Q: What chemical problem does this site on a JAB domain-containing protein pose for a small helical binder?

A: Much of it consists of loops rich in phenylalanine and proline, interspersed with polar groups. A binder has to cover the oily side chains without stranding the polar ones away from water. The structures here are modelled, so every effect on binding is a prediction, not a measurement.

Q: The target sequence is: MFFKNKKFERKVLLDKSVLDSIVTFCKMKHPNEGILILKGKSKNGQIKIDGLAIPPFNFTGPTFAGFPHSFLPFDNSYIGVVHSHPSGSAEPSVTDLNNFFGLVSLIIQSPYDDDSIFAWDSSGNTIPLSINDENETEKN

The starting minibinder, our initial working design, is: QAALNAKEKKELRKELFKRLRKALKANNVPVTEKQYEKYGDLLWRGIMLFIPIYNFYVKQKGIPPEPFTEKDLDAFVREGVKKIKELLQ

Modelled complex:
């Protein structure tokens, strides 16, 4: 269900590690479109994105009945999607808005860098997007 | 055609909740009203997530999209009941 808060407080804070993963994934998919599920939480109008999930792509046939049921998300941490525009601007189409899921949609365009990613609400309005570099990836 | 407008989403959500309640009763899965609403919302969010993923998938494969049907809704309800039973164990 879509979350409504005070509009002047809405911000998206995207962890740098998540942005780096989005960039890497979209570069690997290029020139094809990529899609990822955003994980995070919302508090007092601030949307914090701190994880990703890879959508299932091994559908058994052309219908919704063919999806792998193990990916049915009984999980409130799935708060939006990100998808790429390999040859167009990072603006949502009418179809994108009609298929809007969650609290936020991120769109990233080629060349897939920090300046090529934008956040949108379900009405097609931008949401201020900031990169959180304080929470480094624990890869050491 | 796979996109849903706001009216279609409202109608689909109502039908989902109706079918979920019926399926939970038929499978003798005891839930409170609060659990029913929580699990219904989780199932609804799952459907709203998988529709755009499906549309993306068929686009990438060059396959014409098929409309979301009552059979698809029933399949999601069956999976939802299965997940709810697992969570309640």
């Amino acid at each position: 269900m879509f979350f409504k808060n005070k509009k002047f407080e809405r911000k998206v804070l995207l962890d740098k590690s998540v942005l780096d993963s989005i960039v890497t994934f979209c570069k690997m998919k290029h020139p094809n479109e990529g899609i990822l599920i955003l994980k995070g939480k919302s508090k007092n109008g601030q949307i914090k994105i701190d994880g990703l999930a890879i959508p299932p792509f091994n559908f058994t046939g052309p219908t919704f009945a063919g999806f792998p049921h193990s990916f049915l998300p009984f999980d409130n941490s799935y708060i939006g999607v990100v998808h790429s525009h390999p040859s167009g601007s990072a603006e949502p189409s009418v179809t994108d808005l009609n298929n809007f899921f969650g609290l936020v949609s991120l769109i990233i365009q080629s060349p897939y860098d920090d300046d090529s990613i934008f956040a949108w609400d379900s009405s097609g309005n931008t949401i201020p997007l900031s990169i959180n570099d304080e929470n480094e990836t624990e890869k050491n | 055609q796979a996109a849903l407008n706001a009216k279609e989403k409202k109608e689909l959500r109502k039908e989902l909740f109706k079918r979920l309640r019926k399926a939970l009763k038929a499978n003798n899965v005891p839930v409170t009203e609060k659990q029913y609403e929580k699990y219904g919302d989780l199932l609804w969010r799952g459907i709203m997530l998988f529709i755009p993923i499906y549309n993306f998938y068929v686009k990438q494969k060059g396959i014409p999209p098929e409309p979301f049907t009552e059979k698809d809704l029933d399949a999601f309800v069956r999976e939802g009941v299965k997940k709810i039973k697992e969570l309640l164990q």

Is it correct to say that L49D in binder helix 2, with E79Q in helix 3, is predicted to outperform it?

A: No, this variant is predicted to do far worse, and it finds no reliable pose. Binder L49 lies against target I37, Y78 and F101, while E79 meets target H69 and L72. Burying a charged aspartate among hydrophobic groups is the likelier cost, though the two replacements are not separated.

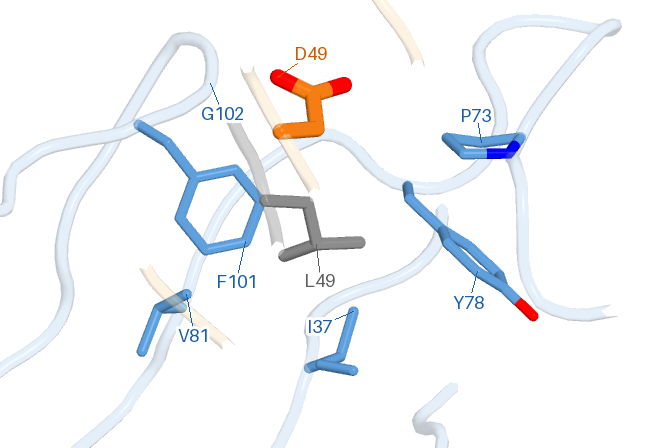
L49D near target I37, Y78 and F101, with the old side chain gray, the new one orange and target residues blue. Here and below, any dashes link polar atoms that lie close in one sampled model; the text counts only contacts that most of the models share.

Q: Consider R13V in helix 1 with Y57H in helix 2. Does the pair raise, lower or preserve predicted binding?

A: It preserves it in the model, and the working design stays. Neither residue at binder position 13 makes lasting contact with the target. Histidine at 57 rests on target F59 as tyrosine does, suggesting that a smaller ring suffices.

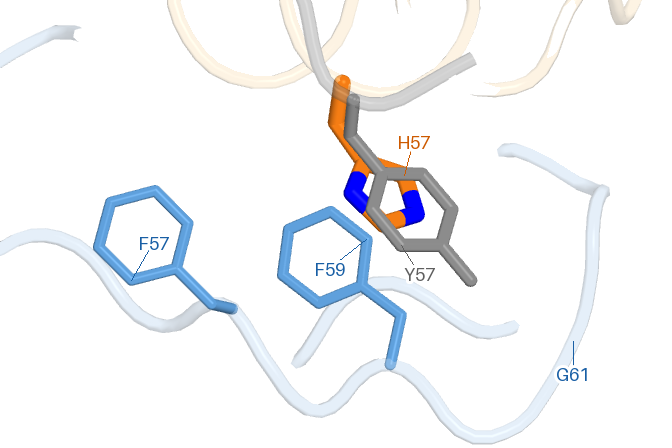
Y57H beside target F57, F59 and G61.

Q: What is your best estimate for V58A in helix 2: stronger, weaker or unchanged?

A: Stronger, by this estimate, so V58A enters the working design. Neither side chain steadily touches the target. Elsewhere, binder R45 gains a hydrogen bond to target N76, and binder Y57 replaces F56 against target F57. Alanine favors helices more than valine does and may let this one settle differently, but that is an inference.

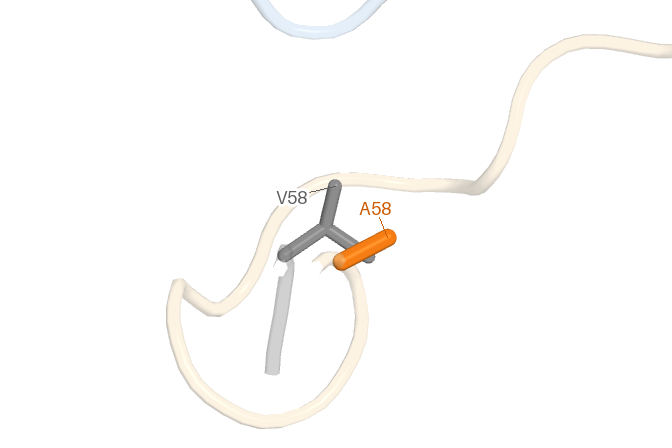
V58A, with no target residue close enough to be drawn.

Q: Is the variant with L43F and P52V, both in helix 2, a stronger binder in the model?

A: No, it is predicted to bind about as well, and neither replacement is kept. Binder P52 touches target N99, whereas valine also reaches F100 and F101 and forms a backbone hydrogen bond to N99. At binder position 43, phenylalanine keeps leucine's contact with target F74 but loses L72. Gain and loss may offset each other.

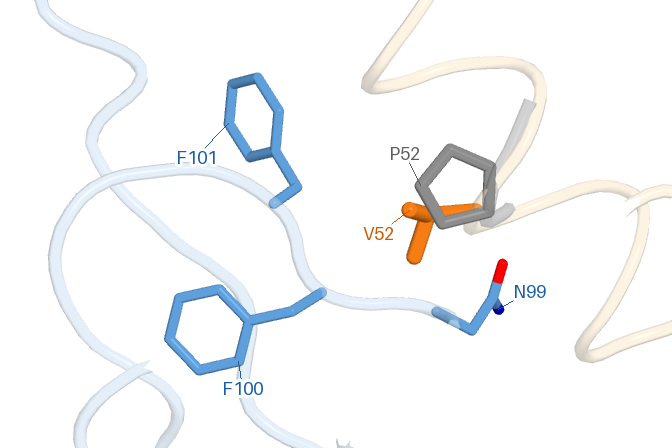
P52V beside target N99, F100 and F101.

Q: In deciding what to keep, should we expect A3L, in the binder's N-terminal loop, to bind worse than the working design?

A: Yes, it is predicted to bind worse, so alanine stays. Binder A3 sits against target N98, while leucine only grazes N99, and binder M48 loses contact with target F101. A larger oily side chain seems a poor fit for this polar edge.

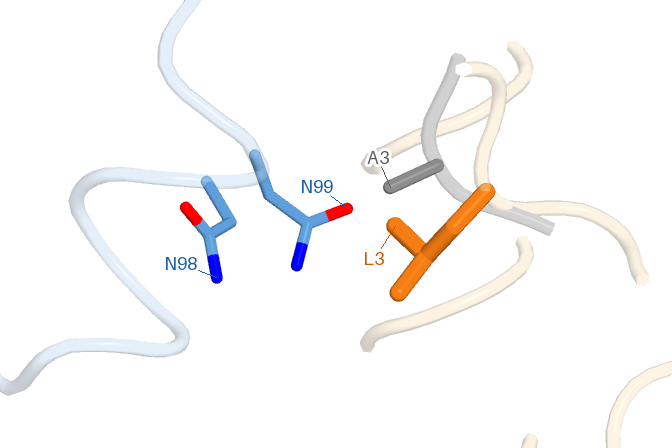
A3L near target N98 and N99.

Q: Should I worry about predicted binding if P52V comes with E66T, in the loop after helix 2?

A: No, binding is predicted to improve, and both join the working design. Valine again adds target F100 and F101 and the backbone hydrogen bond to N99. Unlike proline, it has a backbone NH to donate. Binder E66 only brushes target P62, and threonine has no stable contact here. Valine offers the clearer explanation, but it is never tested alone, so the credit belongs to the pair.

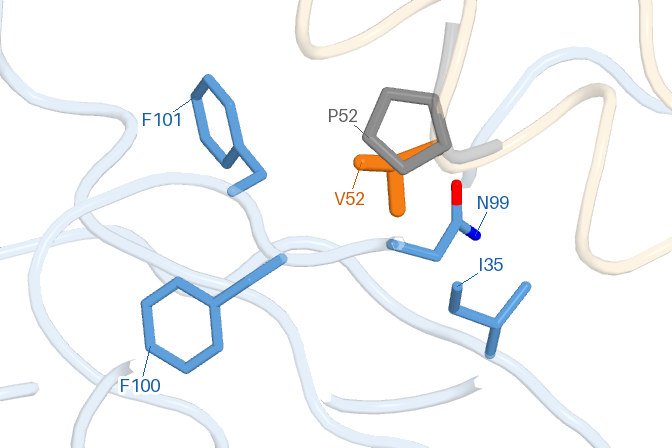
P52V among target I35, N99, F100 and F101.

Q: Would it be correct to expect I53S in helix 2, with F76V in helix 3, to outperform the working design?

A: No, it underperforms by a wide predicted margin and is dropped. Binder I53 presses against target P55, whereas serine merely skims P55, F57, F59 and F71. Binder F76 touches target L72 lightly, and valine loses even that. Binder V52 also loses its hydrogen bond to target N99. Shrinking both side chains probably leaves hydrophobic space unfilled.

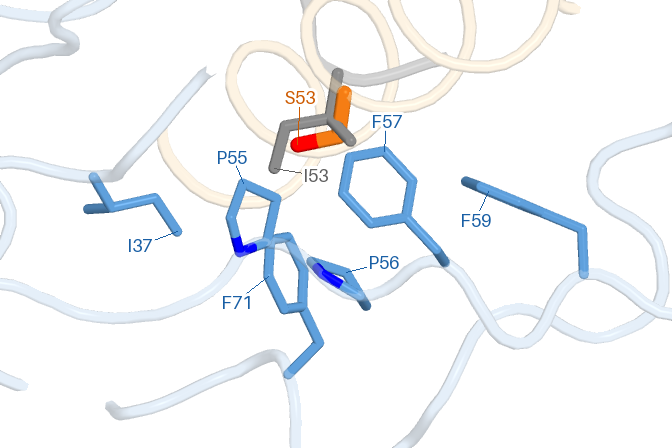
I53S near target P55, F57, F59 and F71.

Q: Take L42Q in helix 2. Does it raise, lower or preserve modelled binding?

A: It lowers it in the model, so leucine stays. Binder L42 lies against target F74 and D75, while glutamine makes only glancing contact with F74 and N76. A polar amide is probably a poorer cover for the phenyl ring, and small gains elsewhere do not compensate.

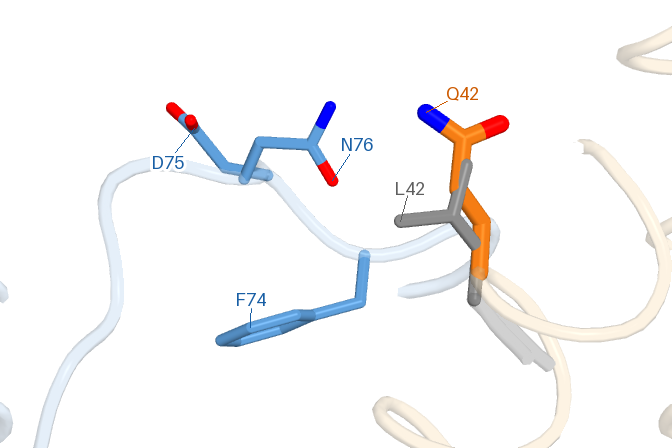
L42Q beside target F74, D75 and N76.

Q: How do you estimate that G46S with F50A, a turn apart in helix 2, affects binding?

A: The pair strengthens it, by this estimate, and both are carried forward. Binder G46 hardly reaches target L72, but serine rests against it. Binder F50 contacts target F64 and F67, and alanine keeps only F67. Meanwhile binder V52 gains target V81, and binder I53 gains target F67. Removing the ring may let the helix seat more closely, although neither replacement is isolated.

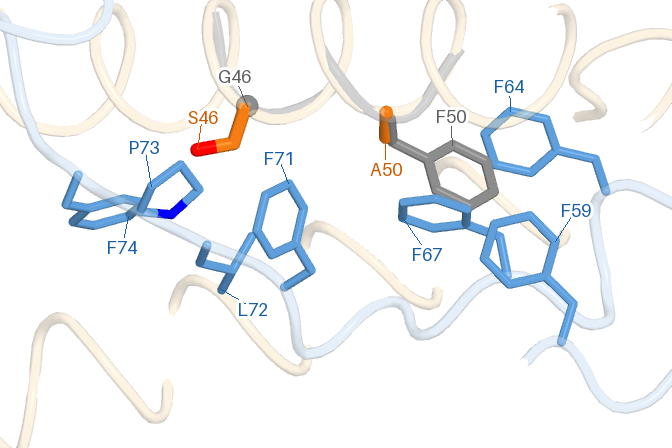
F50A and G46S near target F64, F67, F71 and L72.

Q: Is Q60E, toward the end of helix 2, a stronger binder by prediction?

A: No, it is expected to bind about as well and is not adopted. Binder Q60 lightly touches target K29, N32 and E33, and glutamate lies against E33. Two neighboring acids carry no evident penalty, perhaps because water can reach them.

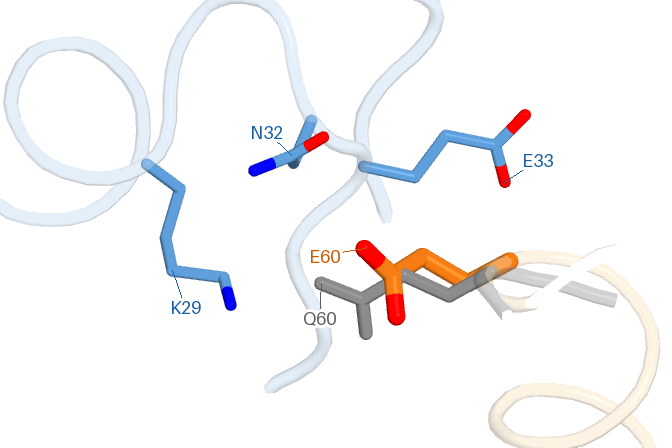
Q60E near target K29, N32 and E33.

Q: Should L43H with R45F, both in helix 2, be expected to bind worse than the working design?

A: Yes, far worse by prediction, with no dependable pose, so it is set aside. Binder L43 covers target F74, and R45 hydrogen-bonds to target N76 and the backbone of Y78. Histidine makes the first position more polar, and phenylalanine cannot form those bonds at the second. Which matters more is unclear.

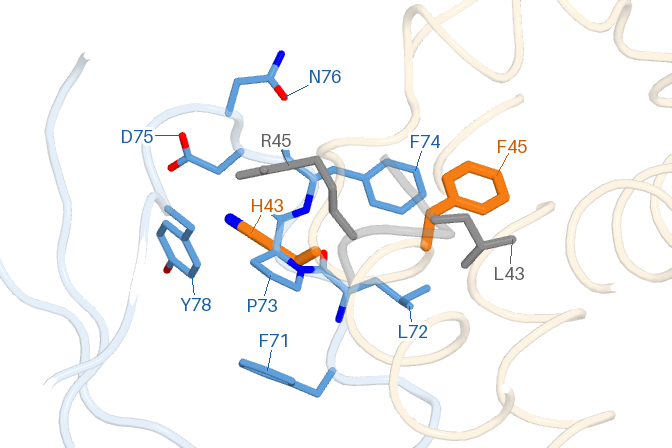
L43H and R45F laid onto the earlier design's pose, near target F74, N76 and Y78.

Q: Is R45Q by itself a worry for predicted binding?

A: No, it seems to leave modelled binding alone, and the working design keeps arginine. Glutamine gives up both hydrogen bonds and just brushes target F101. Those bonds therefore look dispensable, so the previous variant more likely suffers from histidine at 43, a bulky ring at 45, or both.

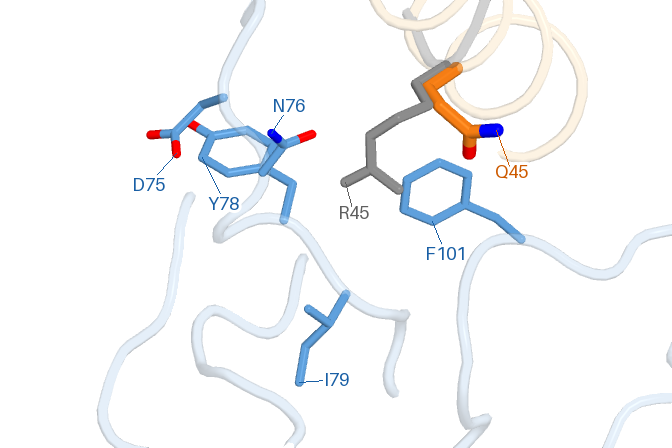
R45Q near target N76, Y78 and F101.

Q: Is it correct that K59R in helix 2, with A75E in helix 3, outperforms the working design in the model?

A: No, predicted performance is on par, and neither is kept. Binder K59 forms a salt bridge with target E33, and arginine extends this to D96. Glutamate at binder position 75 touches target H69 as alanine does. The added ion pair may only repay the cost of shedding water.

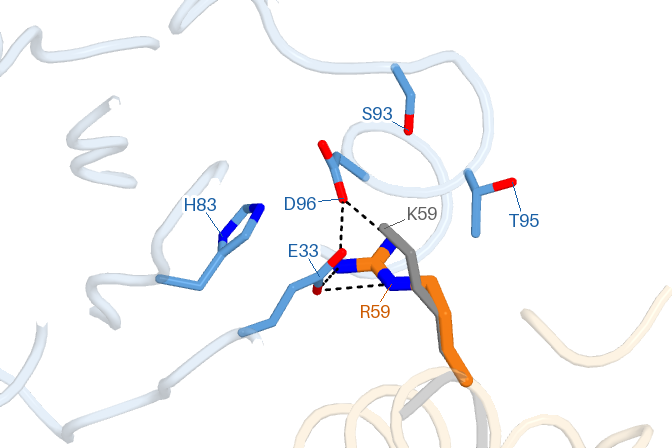
K59R near target E33, H83 and D96.

Q: Consider L43I in helix 2. Does predicted binding rise, fall or hold?

A: It holds in the model, and leucine remains. Isoleucine keeps target F74 and adds L72, while binder K83 loses its contact with L72. Together with the earlier phenylalanine variant, this suggests that position 43 accepts several hydrophobic shapes.

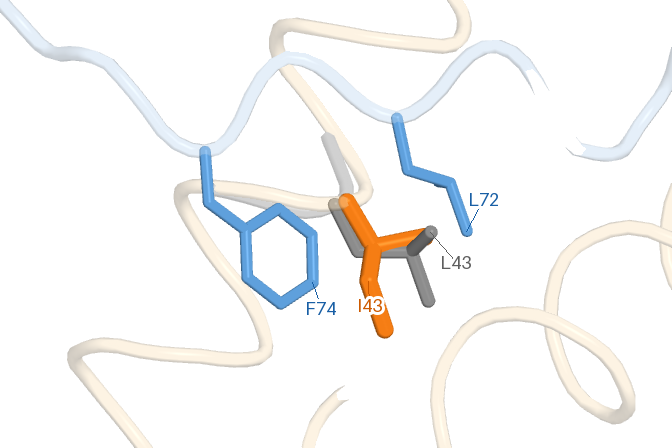
L43I beside target L72 and F74.

Q: What is your estimate for L49F with I53V, both in helix 2?

A: The pair greatly weakens binding, by this estimate, and is not retained. Phenylalanine keeps binder L49's contacts with target I37, F71, Y78 and F101 and adds P56, F67 and P73. Valine keeps I53's contacts with target P55 and F67, trading F71 for P56, F57 and F59. Yet binder S46 loses target L72, and binder V52 loses target V81 and its hydrogen bond to N99. The larger ring may wedge the helix out of place, though valine could contribute.

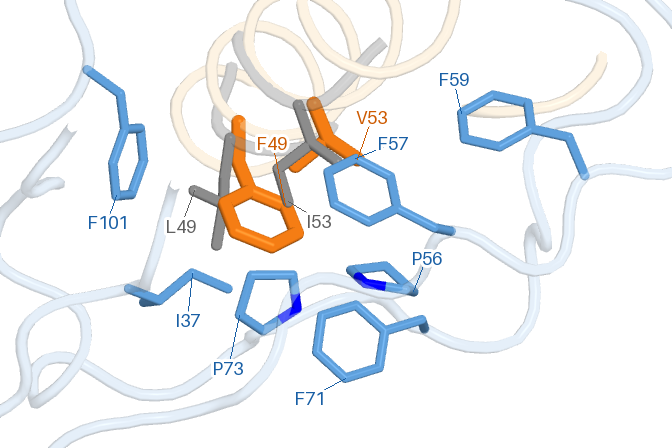
L49F and I53V among target I37, P56, F57, F71 and F101.

Q: Does K22A in helix 1, together with R45Q, make a stronger predicted binder?

A: No, it is predicted to bind about as well, so the working design stands. Binder position 22 has no persistent target contact with either side chain. Glutamine at 45 again loses the hydrogen bonds to target N76 and Y78 without apparent cost.

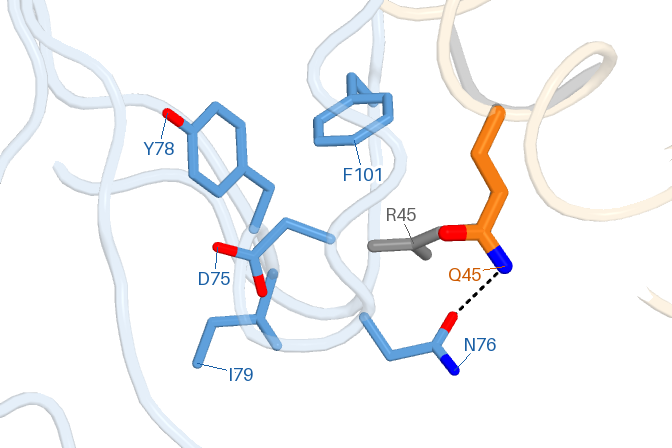
R45Q beside target N76, Y78 and F101.

Q: Which design is best overall?

A: The one carrying G46S, F50A, P52V, V58A and E66T. It is predicted to bind far better than the start, with a confidently modelled interface.

Its sequence is: QAALNAKEKKELRKELFKRLRKALKANNVPVTEKQYEKYGDLLWRSIMLAIVIYNFYAKQKGIPPTPFTEKDLDAFVREGVKKIKELLQ

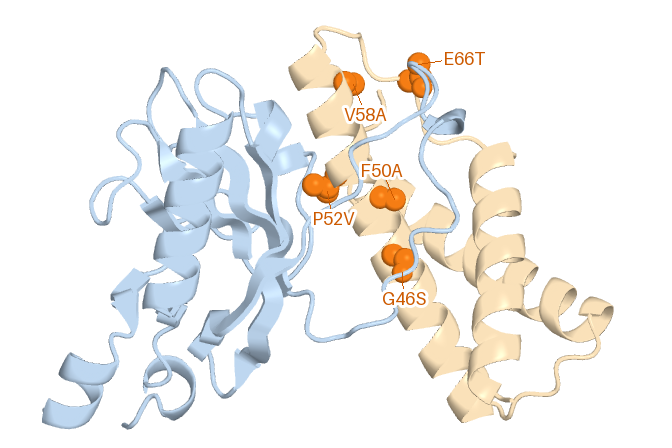
The final complex, with the target pale blue, the binder pale orange and side chains that differ from the start as orange spheres.

Q: What does this target want from a binder?

A: The predictions favor a closely fitted, mostly hydrophobic face on helix 2. Binder L49 and I53 supply medium-sized aliphatic side chains against target I37, P55, F67, F71, Y78 and F101. Binder V52 meets target N99 through F101 and offers a backbone hydrogen bond. Small residues are favored at 46 and 50 as a pair, and alanine at 58.

Binder L42 and a hydrophobic residue at 43 cover target F74, helped by Y39, I84 and L87. Binder Y54, F68 and F76 gather around target F64, and binder F56 lies against target E33 through I35, although their individual contributions are untested.

The predictions argue against glutamine at binder position 42, leucine at 3, and combinations that make 49 or 53 polar or alter their fit. Polar replacements at 45, 59 and 60 change little. How well the hydrophobic surfaces fit appears to matter more than how many contacts they make.